The target is a helix-turn-helix domain protein from Eubacteriales.

Target sequence: MCERVKVSDAAKELGMSKQAVREHMRRGLFDIGDYIPKEKTGKKQDEFHIYRPKLDKHIGKVNIDLQ

Starting nanobody (VHH) sequence: QVQLVESGGGMVQPGGSLRLSCAASGFTISDSFMSWVRRAPGKGPEWVSDIFVEDDFIYYADSVKGRFTISRDNAKNTLYLQMNSLKPEDTALYYCVKEHDVKSGGGASWGQGTQVTVSS

Backbone model:
Amino acid sequence: MCERVKVSDAAKELGMSKQAVREHMRRGLFDIGDYIPKEKTGKKQDEFHIYRPKLDKHIGKVNIDLQ
Amino acid sequence: QVQLVESGGGMVQPGGSLRLSCAASGFTISDSFMSWVRRAPGKGPEWVSDIFVEDDFIYYADSVKGRFTISRDNAKNTLYLQMNSLKPEDTALYYCVKEHDVKSGGGASWGQGTQVTVSS
């Protein structure tokens, strides 16, 4: 079970709005977590689950040397 | 092997223009989700624009919308960022980023960055 990150905190770290983060996740464009549409769960709202390790990798907090 | 080489940065006066280029090798830009990310002094990264051709998706941050234009040249396998009406707050190290393939789960690849300095 990965550490979770709120959409609002991820938005600050990415320098974009919450709506933009959600839109990127709906399109499968950022590999930072899971987008679960309400049609798959039977719940009232779409779910956006952001995982700390994936977000950090995406924004480059993991040191990657590409020499 | 993925390689990204940014160029076109420099010093420019406020109101000026620059065009950044990112030459890519080891993959095809037209099949990829590509981003321009900037890091200003003392600040975290900011995704300023990205492009995913298969969905006709283009994103601009509110801070650059109307001033910056992302584009690509498939024949040269090169990504561009046209920056107009530059402001001192646009001063940053600008990176070209190949985002992971959404189907493979791989990590992003980053270039070395090109410095843009807008000074009055």

All structures and binding effects described here are computed, not measured.

Predicted engagement of the target by the F33M/Y59M variant (numbered sequentially along each chain) wanes sharply. In the starting binder, F33 in CDR1 rests against target L29, and Y59 in CDR2 against target A20. With methionine at both positions, the binder has no reliable placement. Flexible chains may be poor substitutes for the flat, rigid rings, though the two effects cannot be separated. The starting design remains the parent sequence.

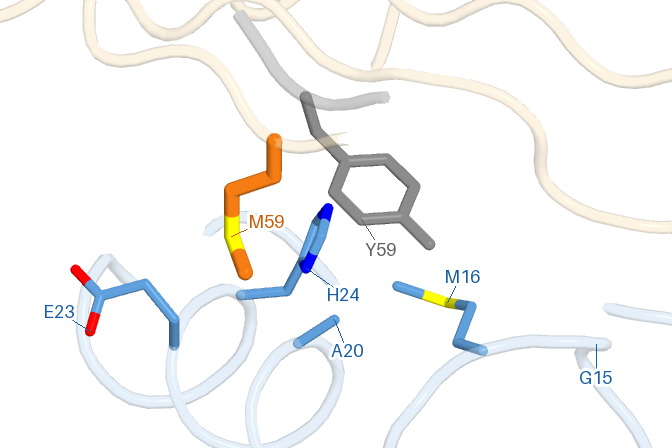
Y59M is shown near target M16, A20 and E23, with the old side chain gray, the new one orange and target residues blue. Throughout, dashed lines are the polar contacts of just the one model drawn; the discussion ignores those that don't recur across predictions.

E99M/V102P, compared with the parent sequence, is predicted to reduce affinity greatly. In the parent's CDR3, E99 grazes target F30 and V102 lies against the target loop at G28 and L29. The variant yields no dependable complex. Losing the carboxylate could matter, as could proline, which restricts the backbone and removes its amide hydrogen.

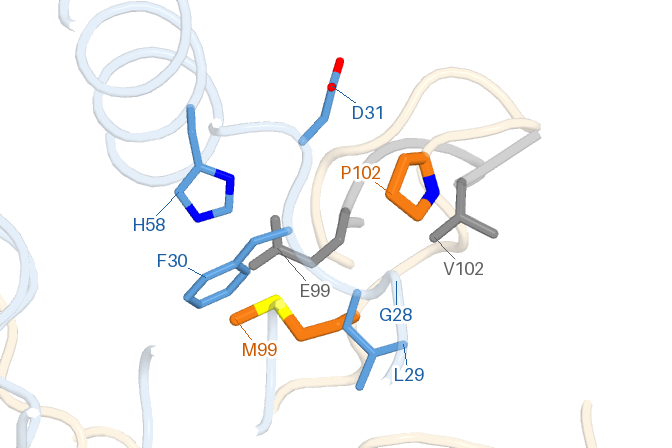
V102P and E99M are shown with target G28, L29, F30, D31 and H58.

When G106F is introduced into the parent sequence, modelled binding holds about steady. Neither residue at this CDR3 position keeps a consistent contact with the target, but the binder shifts, and its V102 leaves target G28 and L29. The ring appears tolerated without adding anything useful, and it is not carried forward.

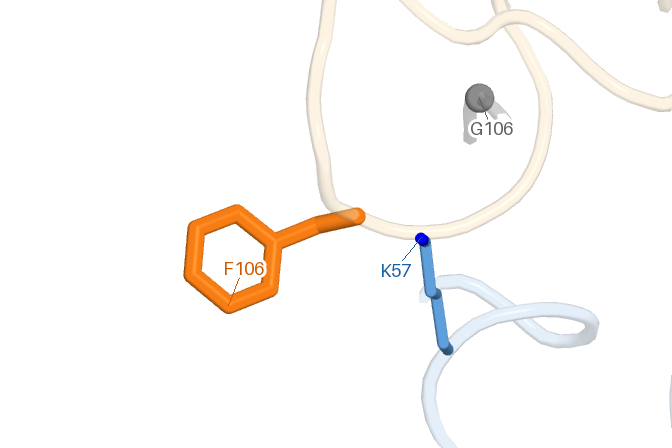
G106F is shown near target K57, with the old binder laid onto the new pose.

Flag on E99T/G105R: a large predicted affinity loss. Binder E99 only brushes target F30 in the parent, and G105, also in CDR3, has no stable partner. The variant cannot be placed with confidence. It removes a negative charge and adds a bulky positive one in the same loop, but the sparse original contacts do not explain the loss.

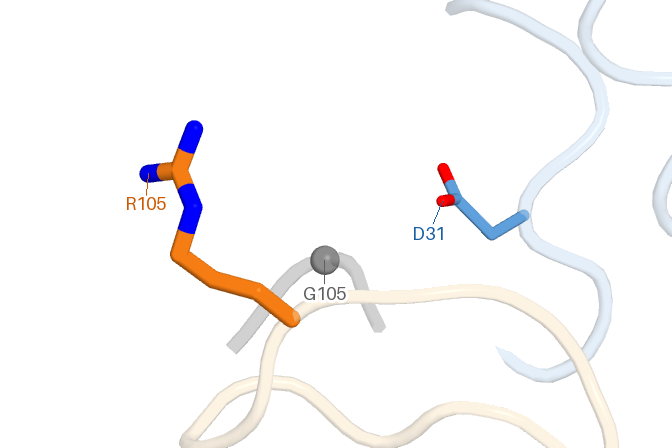
G105R is shown near target D31, with the variant laid onto the parent's pose.

G106Q, within the binder's CDR3, is predicted to strongly disfavor binding. The glycine has no lasting target contact to lose, yet glutamine leaves the bound arrangement uncertain. Since the larger phenylalanine is tolerated here, neither bulk alone nor a strict need for glycine accounts for the result.

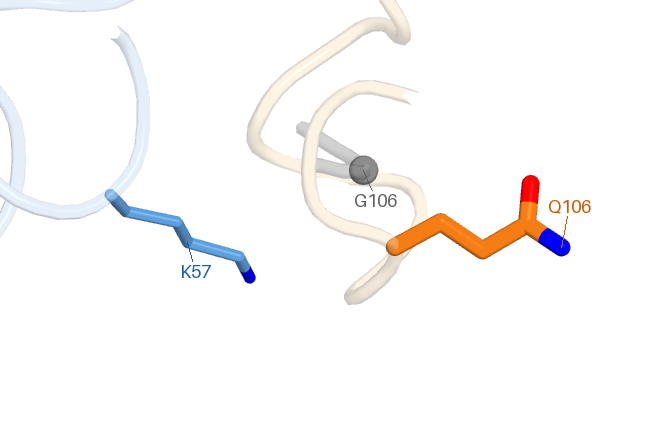
G106Q is shown near target K57, with the variant laid onto the parent's pose.

Computed engagement of the target by the F33S/G106N variant falls steeply. Serine takes away the ring that meets target L29, asparagine replaces a glycine with no regular contact, and no convincing complex emerges. Less nonpolar cover for the leucine is a plausible cause, but the similar amide in G106Q is damaging alone, so either mutation could be responsible.

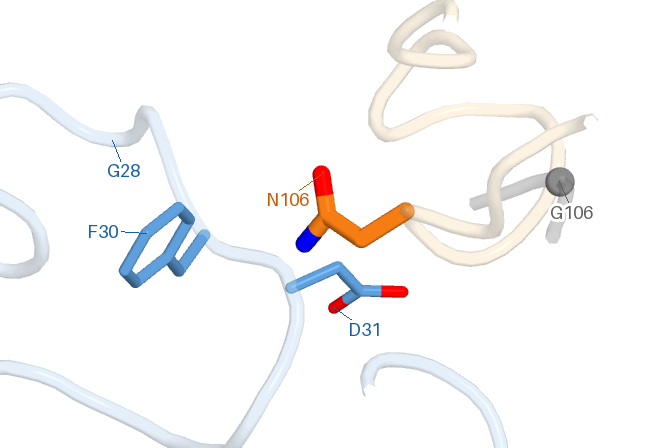
G106N is shown with target G28, F30 and D31, with the variant laid onto the parent's pose.

F52Y/V102M is predicted to bind far more weakly than the parent sequence. Binder F52 in CDR2 and V102 in CDR3 both lean on target L29, and V102 also meets target G28. The variant has no well-defined binding mode. An added hydroxyl or a longer, unbranched chain may fit poorly around that leucine, although neither change is tested alone.

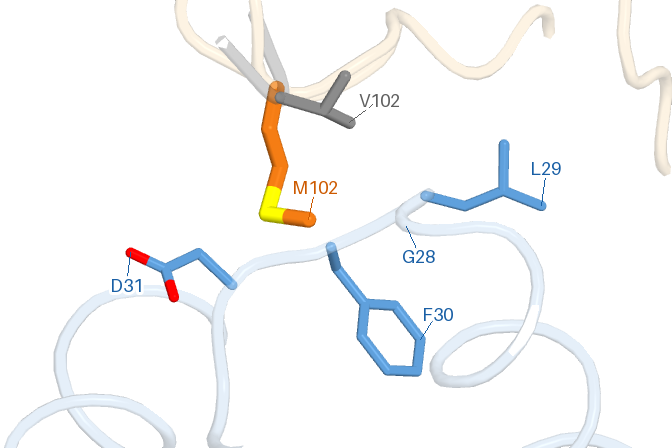
V102M is shown with target G28, L29, F30 and D31.

When E54P/V102I is introduced into the parent sequence, predicted binding improves greatly. Where valine reaches only target G28 and L29, binder I102 lies along G28, L29, F30 and D31 and forms a hydrogen bond from backbone to backbone with G28. In CDR2, P54 lightly touches target R27, whereas E54 has no consistent contact. Elsewhere, binder V53 gains a backbone hydrogen bond to target R27 and framework R39 meets target L66, while binder F57 loses contact with R27.

Isoleucine keeps valine's branching and adds a carbon, which may fit the target loop better, and proline may hold CDR2 in a useful shape. The credit belongs to the pair, and this variant becomes the parent sequence.

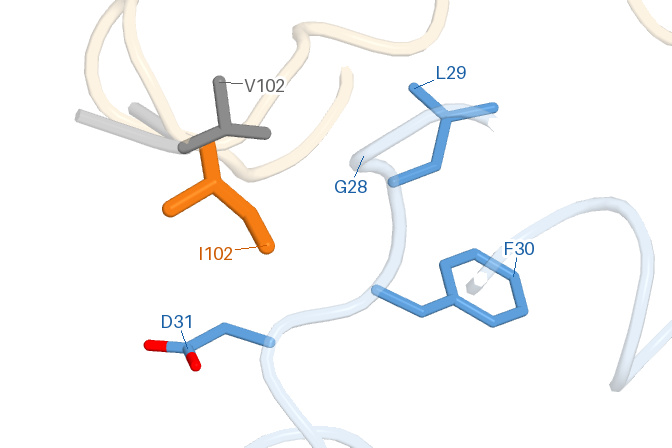
V102I is shown with target G28, L29, F30 and D31.

Flag on D55W/Y59Q: a large expected drop in affinity. In the new parent's CDR2, D55 forms a salt bridge with target R27, and Y59 sits against target S17 and A20. The variant gives no trustworthy placement. Tryptophan cannot supply the negative charge and glutamine lacks the ring's broad face, so either mutation could undermine this side of the interface.

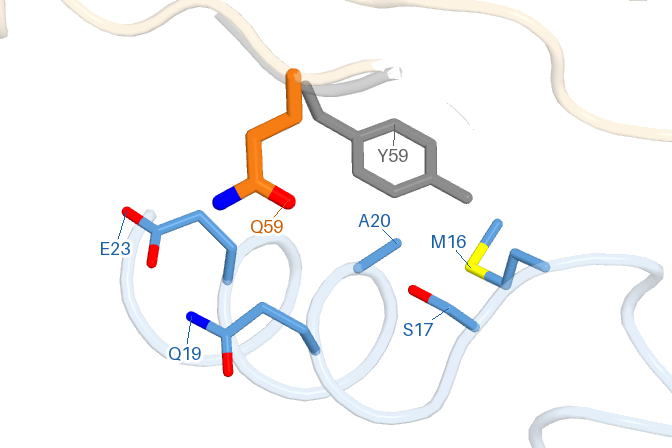
Y59Q is shown near target S17, Q19 and A20, with the variant laid onto the parent's pose.

V53I/E99I, spanning the binder's CDR2 and CDR3, is computed to weigh heavily against binding. In the parent, V53 makes its backbone hydrogen bond to target R27, while E99 hydrogen-bonds to target H24 and rests on target L29. The variant's position on the target is unresolved. An isoleucine side chain cannot replace the bond to histidine, but the pair does not reveal how much that costs.

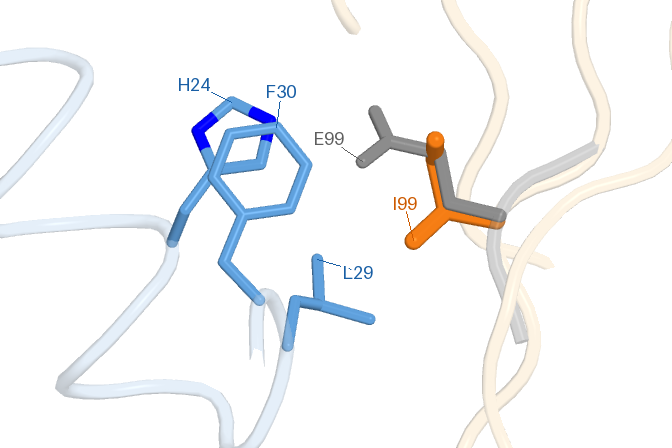
E99I is shown with target H24, L29 and F30, with the variant laid onto the parent's pose.

Modelled engagement of the target by the single V53I variant weakens sharply. The backbone hydrogen bond to target R27 disappears, and I53 finds no lasting contact in its place. Binder Y59 also loses target S17, and binder E99 loses its bond to target H24. Because the original contact runs through the backbone, the extra carbon probably acts indirectly, perhaps by altering how CDR2 sits. V53I is thus enough for a large predicted loss without E99I.

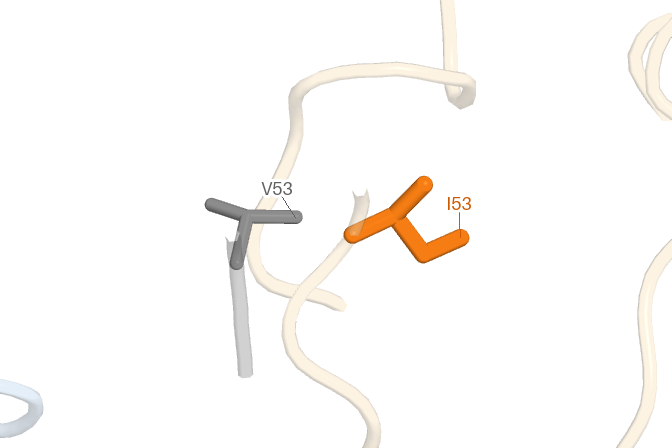
V53I is shown with the old binder laid onto the new pose and no target residue close enough to draw.

I102Y, compared with the parent sequence, is predicted to reduce affinity. Tyrosine keeps the backbone hydrogen bond with target G28 and still lies against G28, F30 and D31, but it loses target L29. This suggests that a compact, branched side chain fits beside the leucine better than a long aromatic one. The binder retains I102.

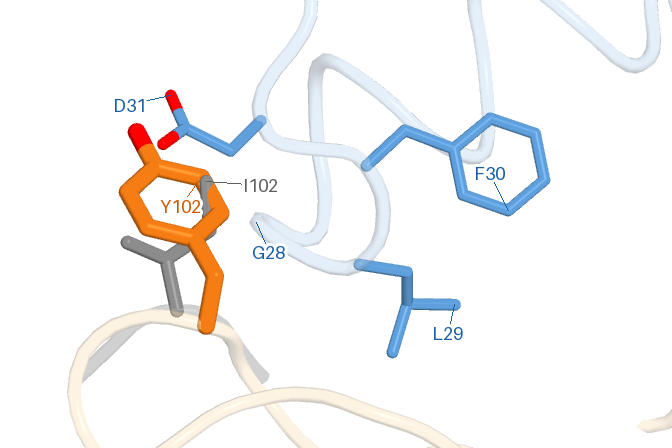
I102Y is shown with target G28, L29, F30 and D31.

When A108L is introduced into the parent sequence, computed binding improves. Alanine at this CDR3 position only skims target D65, whereas leucine reaches target F30, V62 and D65, all lightly. The longer nonpolar chain may help cover the hydrophobic surface of F30 and V62 even without tight packing. A108L joins E54P/V102I in the parent sequence.

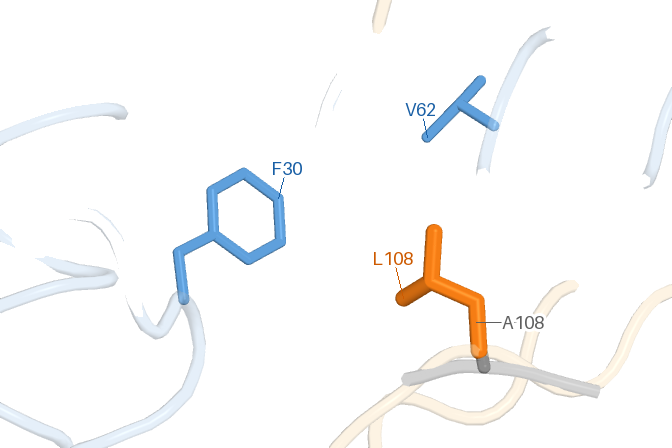
A108L is shown with target F30 and V62.

Flag on V53I, now in the parent carrying L108: a predicted affinity loss. Isoleucine again gives up the backbone hydrogen bond to target R27 and makes no stable contact of its own. Binder Y59 gains a contact with target E23, apparently too little to compensate. The penalty is smaller than before, but both backgrounds favor valine, which stays.

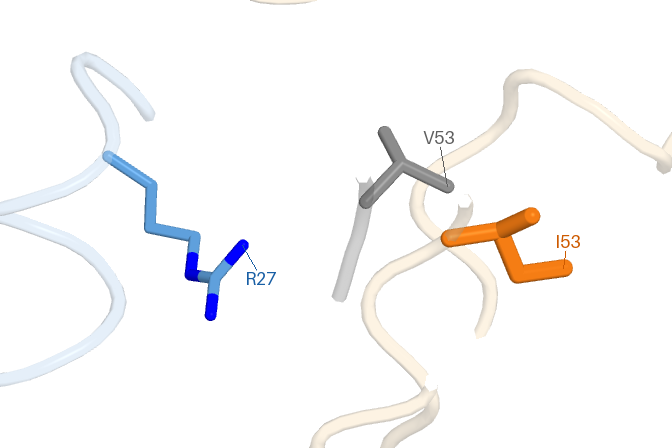
V53I is shown with target R27.

Y59K/E99L, within the binder's recognition loops, is expected to strongly disfavor binding. The parent's Y59 covers target S17 and A20, and its E99 hydrogen-bonds to target H24. No reliable complex is obtained for the variant. It puts a flexible charge where a ring packs and a hydrocarbon where a polar bond forms, and either mismatch could explain the loss.

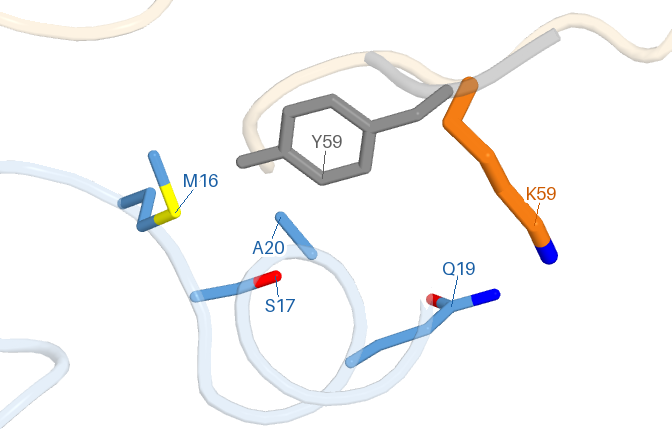
Y59K is shown with target M16, S17, Q19 and A20, with the variant laid onto the parent's pose.

Predicted engagement of the target by the D55I/D101G variant drops steeply. Binder I55 still touches target R27, but the salt bridge is gone. In CDR3, G101 grazes target G28 and L29 just as D101 does. Binder F52 also comes away from target E23, H24 and L29, while binder F33 gains H24. The lost charge pair and F52 packing offer a likely explanation, though glycine may contribute by loosening CDR3.

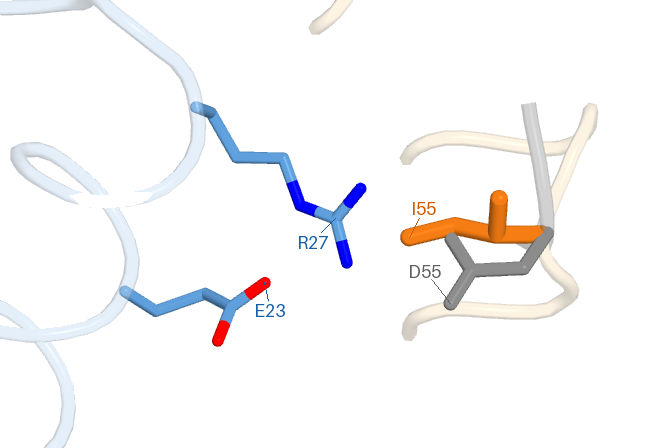
D55I is shown with target E23 and R27.

The best design overall is E54P/V102I/A108L, which has a confidently modelled interface and is predicted to bind far better than the starting design.

Its sequence: QVQLVESGGGMVQPGGSLRLSCAASGFTISDSFMSWVRRAPGKGPEWVSDIFVPDDFIYYADSVKGRFTISRDNAKNTLYLQMNSLKPEDTALYYCVKEHDIKSGGGLSWGQGTQVTVSS

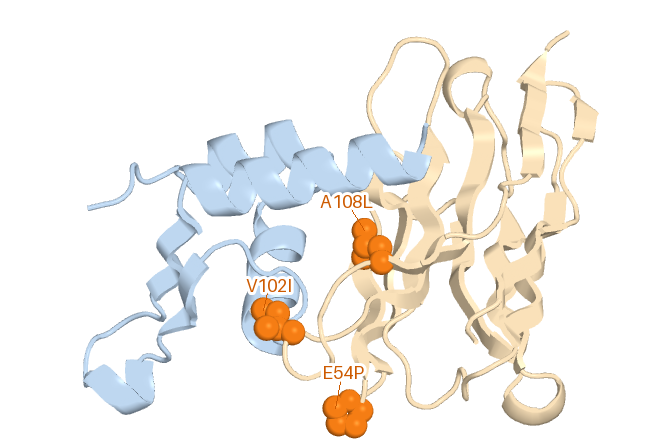
The whole final complex is shown with the target pale blue, the binder pale orange and the side chains that differ from the start as orange spheres.

The predictions favor a binder that surrounds target L29 and its loop with nonpolar side chains. Binder F33 and F52 supply aromatic faces against target R27 and L29, with F52 also covering target E23 and H24. At binder position 102, the best results come with isoleucine, which follows the target loop from G28 to D31 and hydrogen-bonds to its backbone. Alongside, the favored design keeps the rings of F57 against target E23 and Y59 against target S17 and A20.

Polar partners for target R27 and H24 complete this patch: an acidic side chain at binder position 55 and the backbone of V53 for the arginine, and binder E99 for the histidine. The framework contributes too, although no variant tests it. Its W47 bonds to the backbone of target G15 and lies against target M16 and F30, while its R39, P45, Y95 and W110 gather around target L66. W110 also meets target V62 and D65, near which leucine is preferred to alanine at binder position 108.

The clearest changes to avoid are V53I, I102Y and G106Q, each predicted to weaken binding alone. The predictions also favor keeping the binder's rings at 33, 52 and 59 and its acids at 55 and 99, though that evidence comes entirely from paired mutations.